The target is the protein component of bacterial ribonuclease P.

Target sequence: MLPFKNRLTRKKDHEQVQKLGNFVSLDNIAIKFMPNDLRDVRVGIVVGLKYSKKAVERNLVKRMIREIVQAELKNMEKGVDIVIMARKREEEKTRNINFKKNIQEALTRGQLLIKTKEKI

Starting nanobody, numbered sequentially along the chain: QVQLVESGGGSVQAGGSLRLSCAASGQSSRLFGYGWFRQAPGKEREGVAALNKLDGSTYYADSVKGRFTVSLDNAKNTVYLQMNSLKPEDTALYYCAASWNGNRLSLSPSSFDYWGQGTQVTVSA

The predicted pose of the binder on its target:
């Protein structure tokens, strides 16, 4: 579970990031992000009906993404609001590996990770 | 705390070339859009070129297409404007600009959040 200070919870803030943020898309993950005036990163996770009409599947994917993000928090650049969105794929046998790799790569392309990985 | 510093301006005869540089410092890792603007005396500032760092897309004013090229050296946090086949009407104060959002770039000043002080380019007949 993400700490409260790292959650993007307000509807207005979510909408602002999704409407005005930078966009990086990679395989089964898309991220939108924009600067904030805080000293923290705030993360929202979206797994919608376009991904799956099955609530059990959406909740599973949301939990997996949340765990991946929580493991990366200490390595994330501060002062940014991020919305991470799951995208549907045709076939996927290594779901957890694919989400982790793709989220890490998308964060790298958006320059949202601290450059050194020595403190992972 | 983003700072943009232009260099490479000067005087050149028509048909010549100049290369402008803009070094970004401070919190420059948050910049995903770069642009070049120019302002001649008595005229409004106009967009010349822009570059989206996230996907490498470039945009040019019609008056400079085929003559000017914008590029980015990511390692040096430096954006360049290569200006070839210069004309007297290219004479202006050239400004570097930057934006935190690379996906919403245009040749409008309102697309940019940070500005340099400008470097003069003078093209003689």
């Amino acid at each position: 579970m993400l700490p409260f200070k790292n959650r993007l919870t307000r509807k207005k803030d979510h909408e602002q990031v999704q409407k005005l943020g930078n966009f990086v898309s990679l395989d089964n993950i898309a991220i939108k992000f924009m600067p904030n005036d805080l000293r923290d990163v705030r993360v929202g996770i979206v797994v919608g009906l376009k991904y799956s009409k099955k609530a059990v599947e959406r909740n599973l994917v949301k939990r997996m993404i949340r765990e991946i993000v929580q493991a990366e928090l200490k390595n994330m650049e501060k002062g940014v609001d991020i919305v991470i969105m799951a995208r549907k794929r045709e076939e996927e046998k290594t779901r957890n590996i694919n989400f982790k790799k793709n989220i890490q790569e998308a964060l790298t392309r958006g320059q949202l990770l601290i450059k050194t990985k020595e403190k992972i | 705390q983003v700072q943009l510093v232009e260099s490479g301006g000067g005087s050149v005869q028509a048909g010549g070339s100049l290369r402008l540089s803009c070094a970004a410092s401070g919190q420059s890792s948050r910049l995903f859009g770069y642009g070049w603007f120019r302002q001649a005396p008595g005229k409004e500032r106009e967009g010349v070129a822009a570059l989206n760092k996230l996907d490498g897309s470039t945009y040019y004013a019609d008056s400079v297409k085929g003559r000017f090229t914008v590029s980015l050296d990511n390692a040096k946090n430096t954006v360049y404007l290569q200006m070839n086949s210069l004309k007297p009407e290219d004479t202006a104060l050239y400004y570097c600009a930057a934006s935190w959002n690379g996906n919403r770039l245009s040749l409008s000043p309102s697309s940019f959040d940070y500005w340099g002080q400008g470097t003069q380019v003078t093209v003689s007949a």

All structures and outcomes here are computed rather than measured, with each change judged by its predicted interface.

## Design 1

Problem: The starting binder is the first reference. Its Arg30 (CDR1) and Asn103 (CDR3) hydrogen-bond to the backbone of target Gly79 and Phe23, respectively. What do p.Arg30Lys and p.Asn103Met do?

Solution: The prediction is about level, so the reference stays. Lys30 bonds to the backbone of target Lys78, while Met103 packs against target Asn22 and Phe23. The new contacts may simply offset those lost.

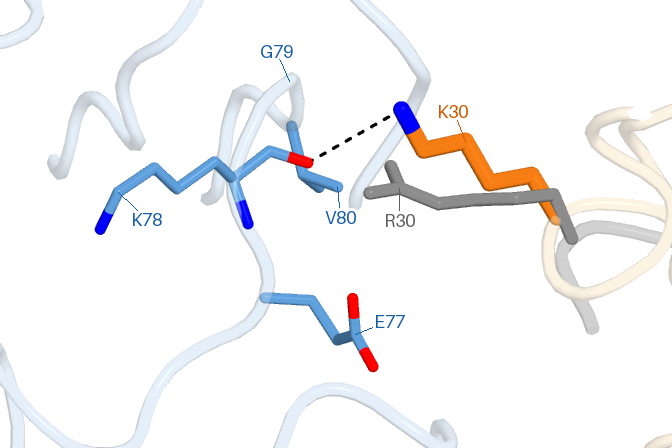
The p.Arg30Lys change beside target Lys78 and Gly79, with the old side chain gray, the new one orange and target residues blue. Here and below, any dashes link polar atoms that lie close in one sampled model; the text follows the consensus of the predictions, so the two can differ.

## Design 2

Problem: Binder Leu54 (CDR2) rests against target Asn22. Binder Trp100 (CDR3) covers target Leu20, Met34 and Pro35, and its backbone bonds to Asn22. How do p.Leu54Phe and p.Trp100Leu fare?

Solution: They come out behind in the prediction, with no reliable placement on the target. Leucine may cover too little of the tryptophan's hydrophobic patch, or phenylalanine may crowd its site.

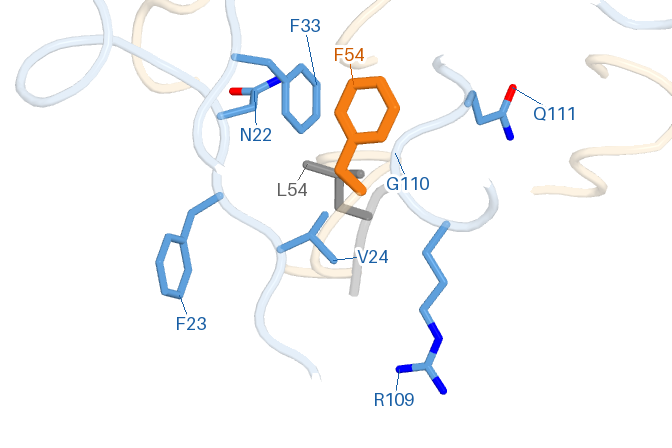
The p.Leu54Phe change near target Asn22, Val24 and Phe33.

## Design 3

Problem: Binder Phe32 (CDR1) lies against target Asn22, Phe33, Gly110 and Gln111. In CDR3, Gly102's backbone bonds to target Asn22, and Asn103 to target Phe23's backbone. What follows from p.Phe32Leu, p.Gly102Gln and p.Asn103Tyr?

Solution: This design falls behind, and its modelled position is uncertain. Losing an aromatic ring or crowding CDR3 could each be responsible.

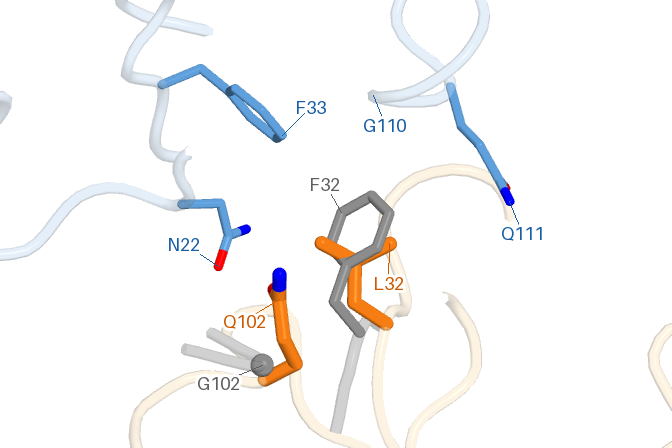
The p.Phe32Leu and p.Gly102Gln changes near target Asn22, Phe33 and Gln111.

## Design 4

Problem: Binder Ser29 (CDR1) only grazes target Gln111. Binder Asn101 (CDR3) bonds to target Leu20's backbone and packs against Asn22. Where do p.Ser29Arg and p.Asn101Arg lead?

Solution: The pair comes out ahead in the prediction and becomes the reference. Arg29 forms a backbone hydrogen bond to target Gln111, and Arg101 keeps the Leu20 bond while packing against that leucine. These contacts plausibly outweigh a new closeness between binder Arg104 and target Lys32, both positive.

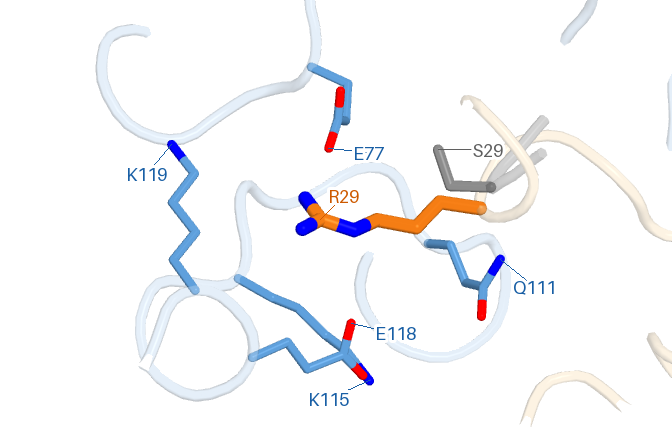
The p.Ser29Arg change near target Glu77, Gln111 and Lys115.

## Design 5

Problem: Binder Leu31 (CDR1) has no lasting contact. In CDR2, Lys53 hydrogen-bonds to target Gln111 and Leu54 meets target Asn22. What happens with p.Leu31Tyr, p.Lys53Arg and p.Leu54Met?

Solution: The prediction puts them far behind. Tyr31 finds no steady partner and Met54 adds packing on target Phe33, but Arg53 only brushes Gln111, and binder Arg29 loses its backbone bond there. Weaker anchoring at Gln111 is a likely cause.

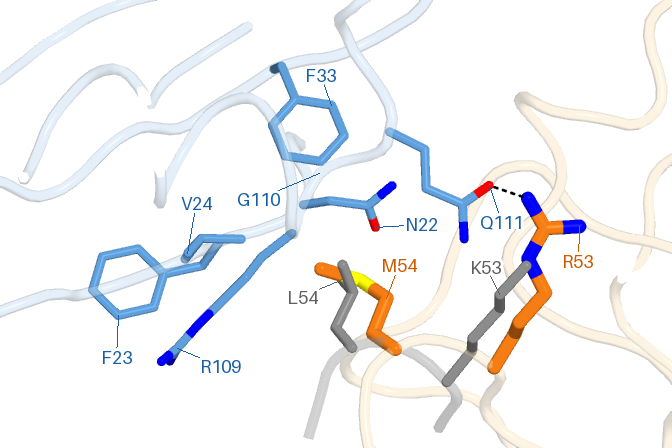
The p.Leu54Met and p.Lys53Arg changes near target Asn22, Phe33 and Gln111.

## Design 6

Problem: Binder Ser28 (CDR1) and Phe112 (CDR3) make no steady contact, while Arg101 bonds to and packs against target Leu20. How do p.Ser28Thr, p.Arg101Lys and p.Phe112Met compare?

Solution: They come out ahead, and all are carried forward in the new reference. Thr28 and Met112 remain out of steady contact, Lys101 merely skims target Asn22, and binder Arg30 gains packing on target Gly79. These contacts do not readily explain the gain.

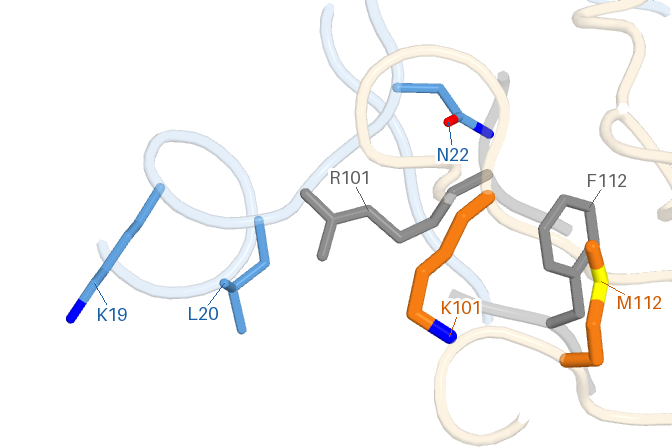
The p.Arg101Lys and p.Phe112Met changes, with target Lys19, Leu20 and Asn22.

## Design 7

Problem: Binder Arg29 now forms a salt bridge with target Glu77 and hydrogen bonds with Gln111 and Leu113. Binder Lys101 skims target Asn22, and Arg104 (CDR3) bonds to target Lys19's backbone and packs against Leu20. What comes of p.Arg29Phe, p.Lys101Asn and p.Arg104Leu?

Solution: The design lands far behind in the prediction. Phe29 only packs against Glu77, Asn101 regains its starting contacts, and Leu104 hardly reaches Leu20. An uncharged ring cannot replace arginine's polar network, which probably contributes to the drop.

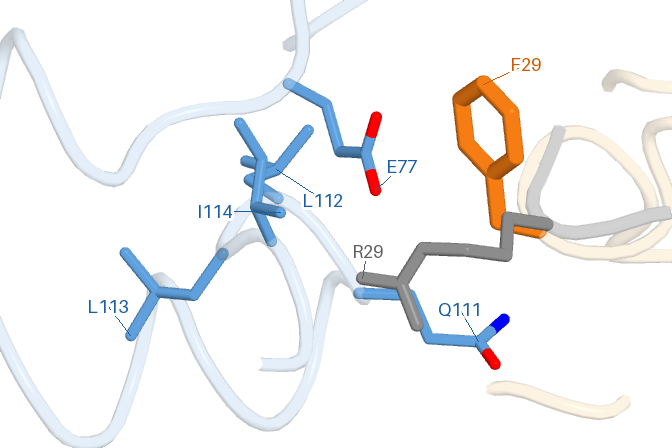
The p.Arg29Phe change beside target Glu77, Gln111 and Leu113.

## Design 8

Problem: Binder Leu31 has no steady partner, Lys53 bonds to target Gln111, and Leu54 touches target Asn22. What is the effect of p.Leu31Ala, p.Lys53Ala and p.Leu54Met?

Solution: This combination comes out far behind, without a dependable binding position. Alanine cannot supply lysine's side-chain hydrogen bond, again suggesting that Gln111 matters. However, designs 5 and 8 both carry Met54 and both replace Leu31.

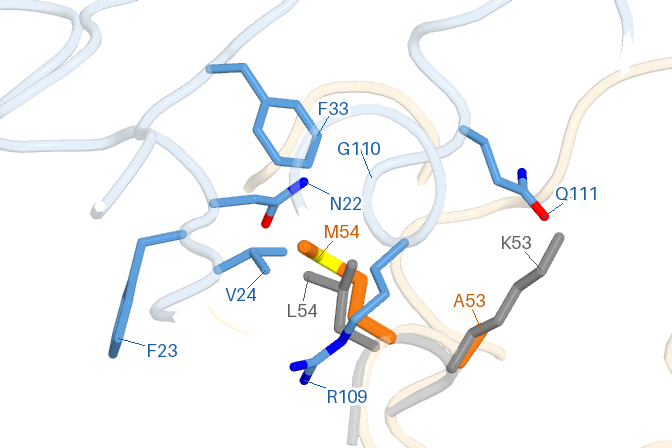
The p.Leu54Met and p.Lys53Ala changes overlaid on the reference pose, near target Asn22, Phe33 and Gln111.

## Design 9

Problem: Binder Phe32 sits against target Phe33, Gly110 and Gln111, Lys101 skims target Asn22, and Arg104 engages target Lys19 and Leu20. How do p.Phe32Ile, p.Lys101Pro and p.Arg104Lys perform?

Solution: They trail far behind, and the prediction settles on no clear arrangement. Branched isoleucine may fit the ring's site poorly, and proline may distort the CDR3 backbone that meets Asn22.

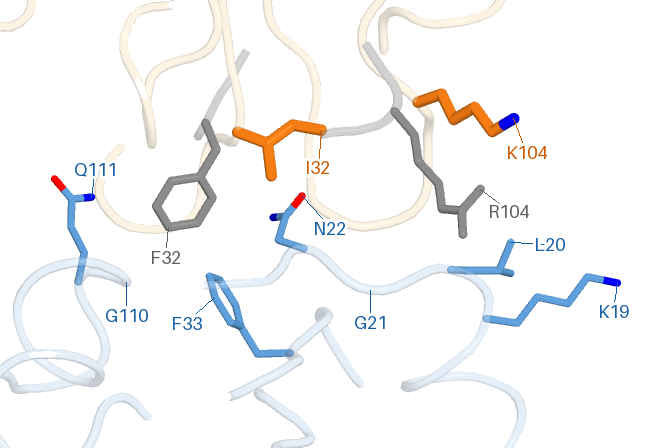
The p.Arg104Lys and p.Phe32Ile changes overlaid on the reference pose, near target Lys19, Leu20 and Phe33.

## Design 10

Problem: Binder Arg30 bonds to target Lys78's backbone and rests on Gly79. Binder Leu54 contacts target Asn22, and Arg104 contacts target Lys19 and Leu20. What do p.Arg30Glu, p.Leu54Ala and p.Arg104Lys bring?

Solution: The result is far behind the reference, with no trustworthy placement. Glutamate cannot donate arginine's hydrogen bond and could be repelled by nearby target Glu77, while alanine offers little packing surface.

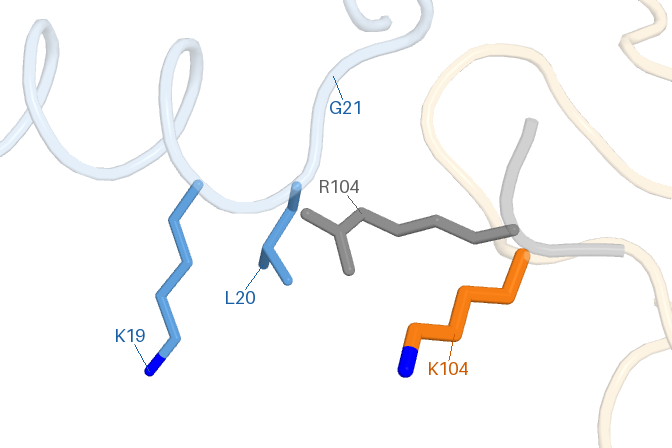
The p.Arg104Lys change overlaid on the reference pose, beside target Lys19, Leu20 and Gly21.

## Design 11

Problem: Binder Phe32 packs against target Phe33, Gly110 and Gln111, and Gly102's backbone bonds to target Asn22. How does the binder respond to p.Phe32Tyr and p.Gly102Ala?

Solution: It comes out far behind in the prediction. Tyr32 adds a hydrogen bond to target Gly110's backbone, and Ala102 keeps the Asn22 bond. Elsewhere, binder Arg29 loses its backbone bond to Gln111, Arg30 switches its bond from Lys78 to Gly79, and Trp100 stops packing against Asn22. This rearrangement may cost more than the new bond provides.

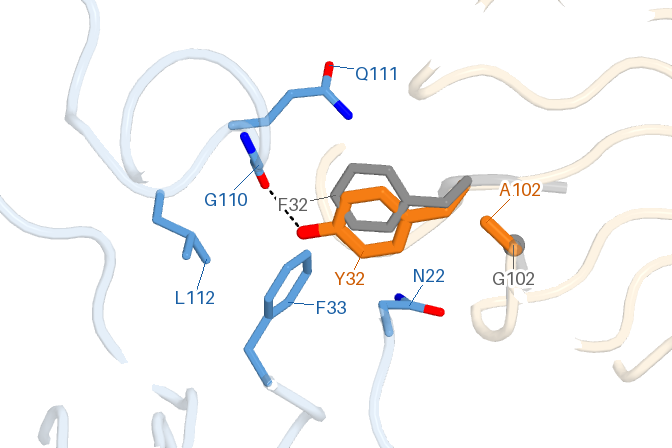
The p.Phe32Tyr and p.Gly102Ala changes near target Asn22, Phe33 and Gly110.

## Design 12

Problem: In the binder's CDR1, Arg29 engages target Glu77, Gln111 and Leu113, Arg30 meets target Lys78 and Gly79, and Phe32 lies against target Phe33, Gly110 and Gln111. What results from p.Arg29Ala, p.Arg30Leu and p.Phe32Leu?

Solution: The prediction places this design behind. Ala29 packs against target Glu77, Leu30 against Pro35, and Leu32 against Asn22, Phe33 and Gln111. Binder Lys53 also loses its Gln111 bond. Nonpolar packing seems a poor substitute for the lost salt bridge and hydrogen bonds.

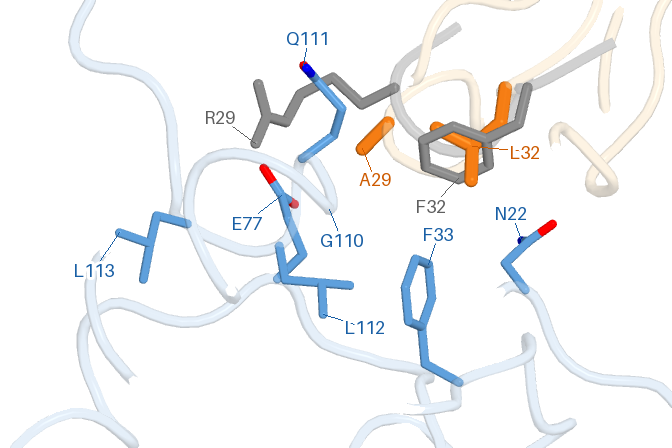
The p.Phe32Leu and p.Arg29Ala changes near target Phe33, Glu77 and Gln111.

## Design 13

Problem: Binder Leu31 lacks a regular contact, and Leu54 touches target Asn22. Binder Trp100 covers target Asn22, Met34 and Pro35, with a backbone bond to Asn22. Where do p.Leu31Ile, p.Leu54Thr and p.Trp100Arg leave the design?

Solution: It ends up far behind, and its position on the target is unresolved. Charged, flexible arginine probably suits Met34 and Pro35 less than a broad ring does, though the other changes may share responsibility.

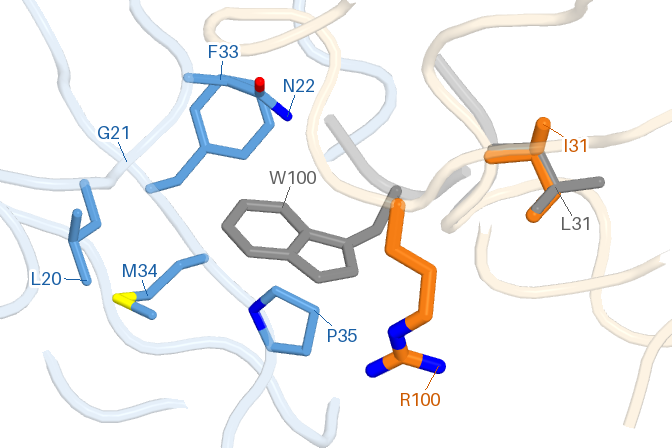
The p.Trp100Arg and p.Leu31Ile changes overlaid on the reference pose, near target Asn22, Met34 and Pro35.

## Design 14

Problem: Binder Phe32 contacts target Phe33, Gly110 and Gln111, Gly102 bonds to target Asn22, and Arg104 engages target Lys19 and Leu20. What happens when p.Phe32Tyr, p.Gly102Ala and p.Arg104Leu are combined?

Solution: Together they come out ahead in the prediction and become the reference. Tyr32 keeps the ring's packing and bonds to target Gly110's backbone, Ala102 retains the Asn22 bond, and binder Leu54 gains target Val24. Leu104 has no steady contact, and binder Asn103 lets go of target Phe23.

Only p.Arg104Leu separates this from design 11, so it makes the difference in this background, although design 7 falls far behind with it. Removing a positive charge near target Lys19 and Lys32 may let the loops settle better, provided the other anchors remain.

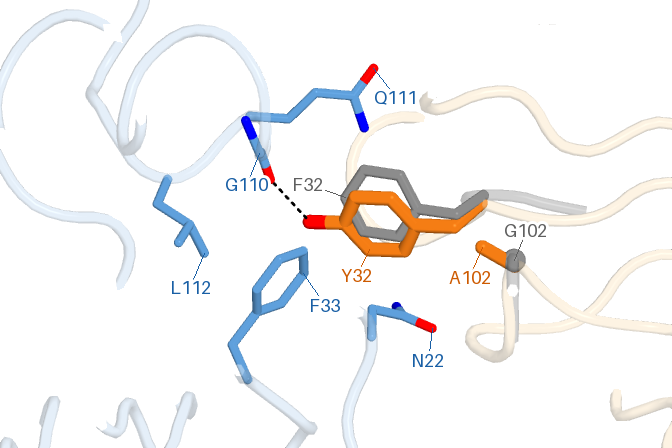
The p.Phe32Tyr and p.Gly102Ala changes beside target Asn22, Gly110 and Gln111.

## Design 15

Problem: Binder Arg29 engages target Glu77, Gln111, Leu113 and Lys115. Binder Leu54 packs against target Asn22, Val24 and Phe33, and Trp100 against target Asn22, Met34 and Pro35. How do p.Arg29Glu, p.Leu54His and p.Trp100Asn fare?

Solution: They come out far behind, with no convincing modelled complex. Glu29 would face the like charge of Glu77, and the other changes put polar groups on largely hydrophobic patches.

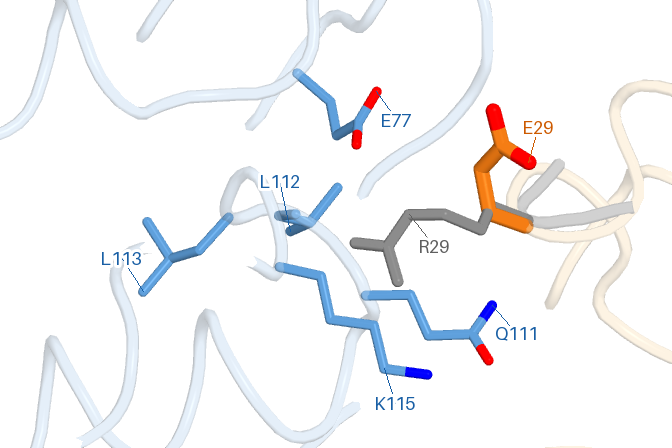
The p.Arg29Glu change overlaid on the reference pose, near target Glu77, Gln111 and Lys115.

## The resulting binder

Design 14 is the best overall, far ahead of the start in the prediction, with a moderately confident interface. It carries p.Ser28Thr, p.Ser29Arg, p.Phe32Tyr, p.Asn101Lys, p.Gly102Ala, p.Arg104Leu and p.Phe112Met.

Final sequence: QVQLVESGGGSVQAGGSLRLSCAASGQTRRLYGYGWFRQAPGKEREGVAALNKLDGSTYYADSVKGRFTVSLDNAKNTVYLQMNSLKPEDTALYYCAASWKANLLSLSPSSMDYWGQGTQVTVSA

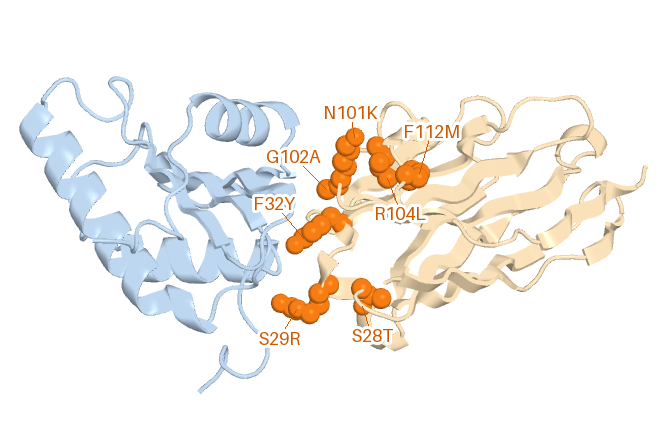
The final complex, with the target pale blue, the binder pale orange and side chains that differ from the start as orange spheres.

## What the predictions favor

Most changes are tested in groups, so individual preferences are inferred. Around target Glu77, Lys78 and Gln111, the predictions favor positive hydrogen-bond donors: binder Arg29, arginine or perhaps lysine at 30, and Lys53. They also favor an aromatic ring at binder position 32 against target Phe33 and Gly110, Leu54 against target Val24 and Phe33, and Trp100 over target Met34 and Pro35. Target Asn22 takes backbone bonds from binder positions 100 and 102, with a small residue preferred at 102.

The predictions argue against acidic or nonpolar residues at binder positions 29 and 30, losing the rings at 32 and 100, replacing Lys53 or Leu54, and proline at 101. They favor Tyr32 and Ala102 only when accompanied by uncharged Leu104, so those changes are best kept together.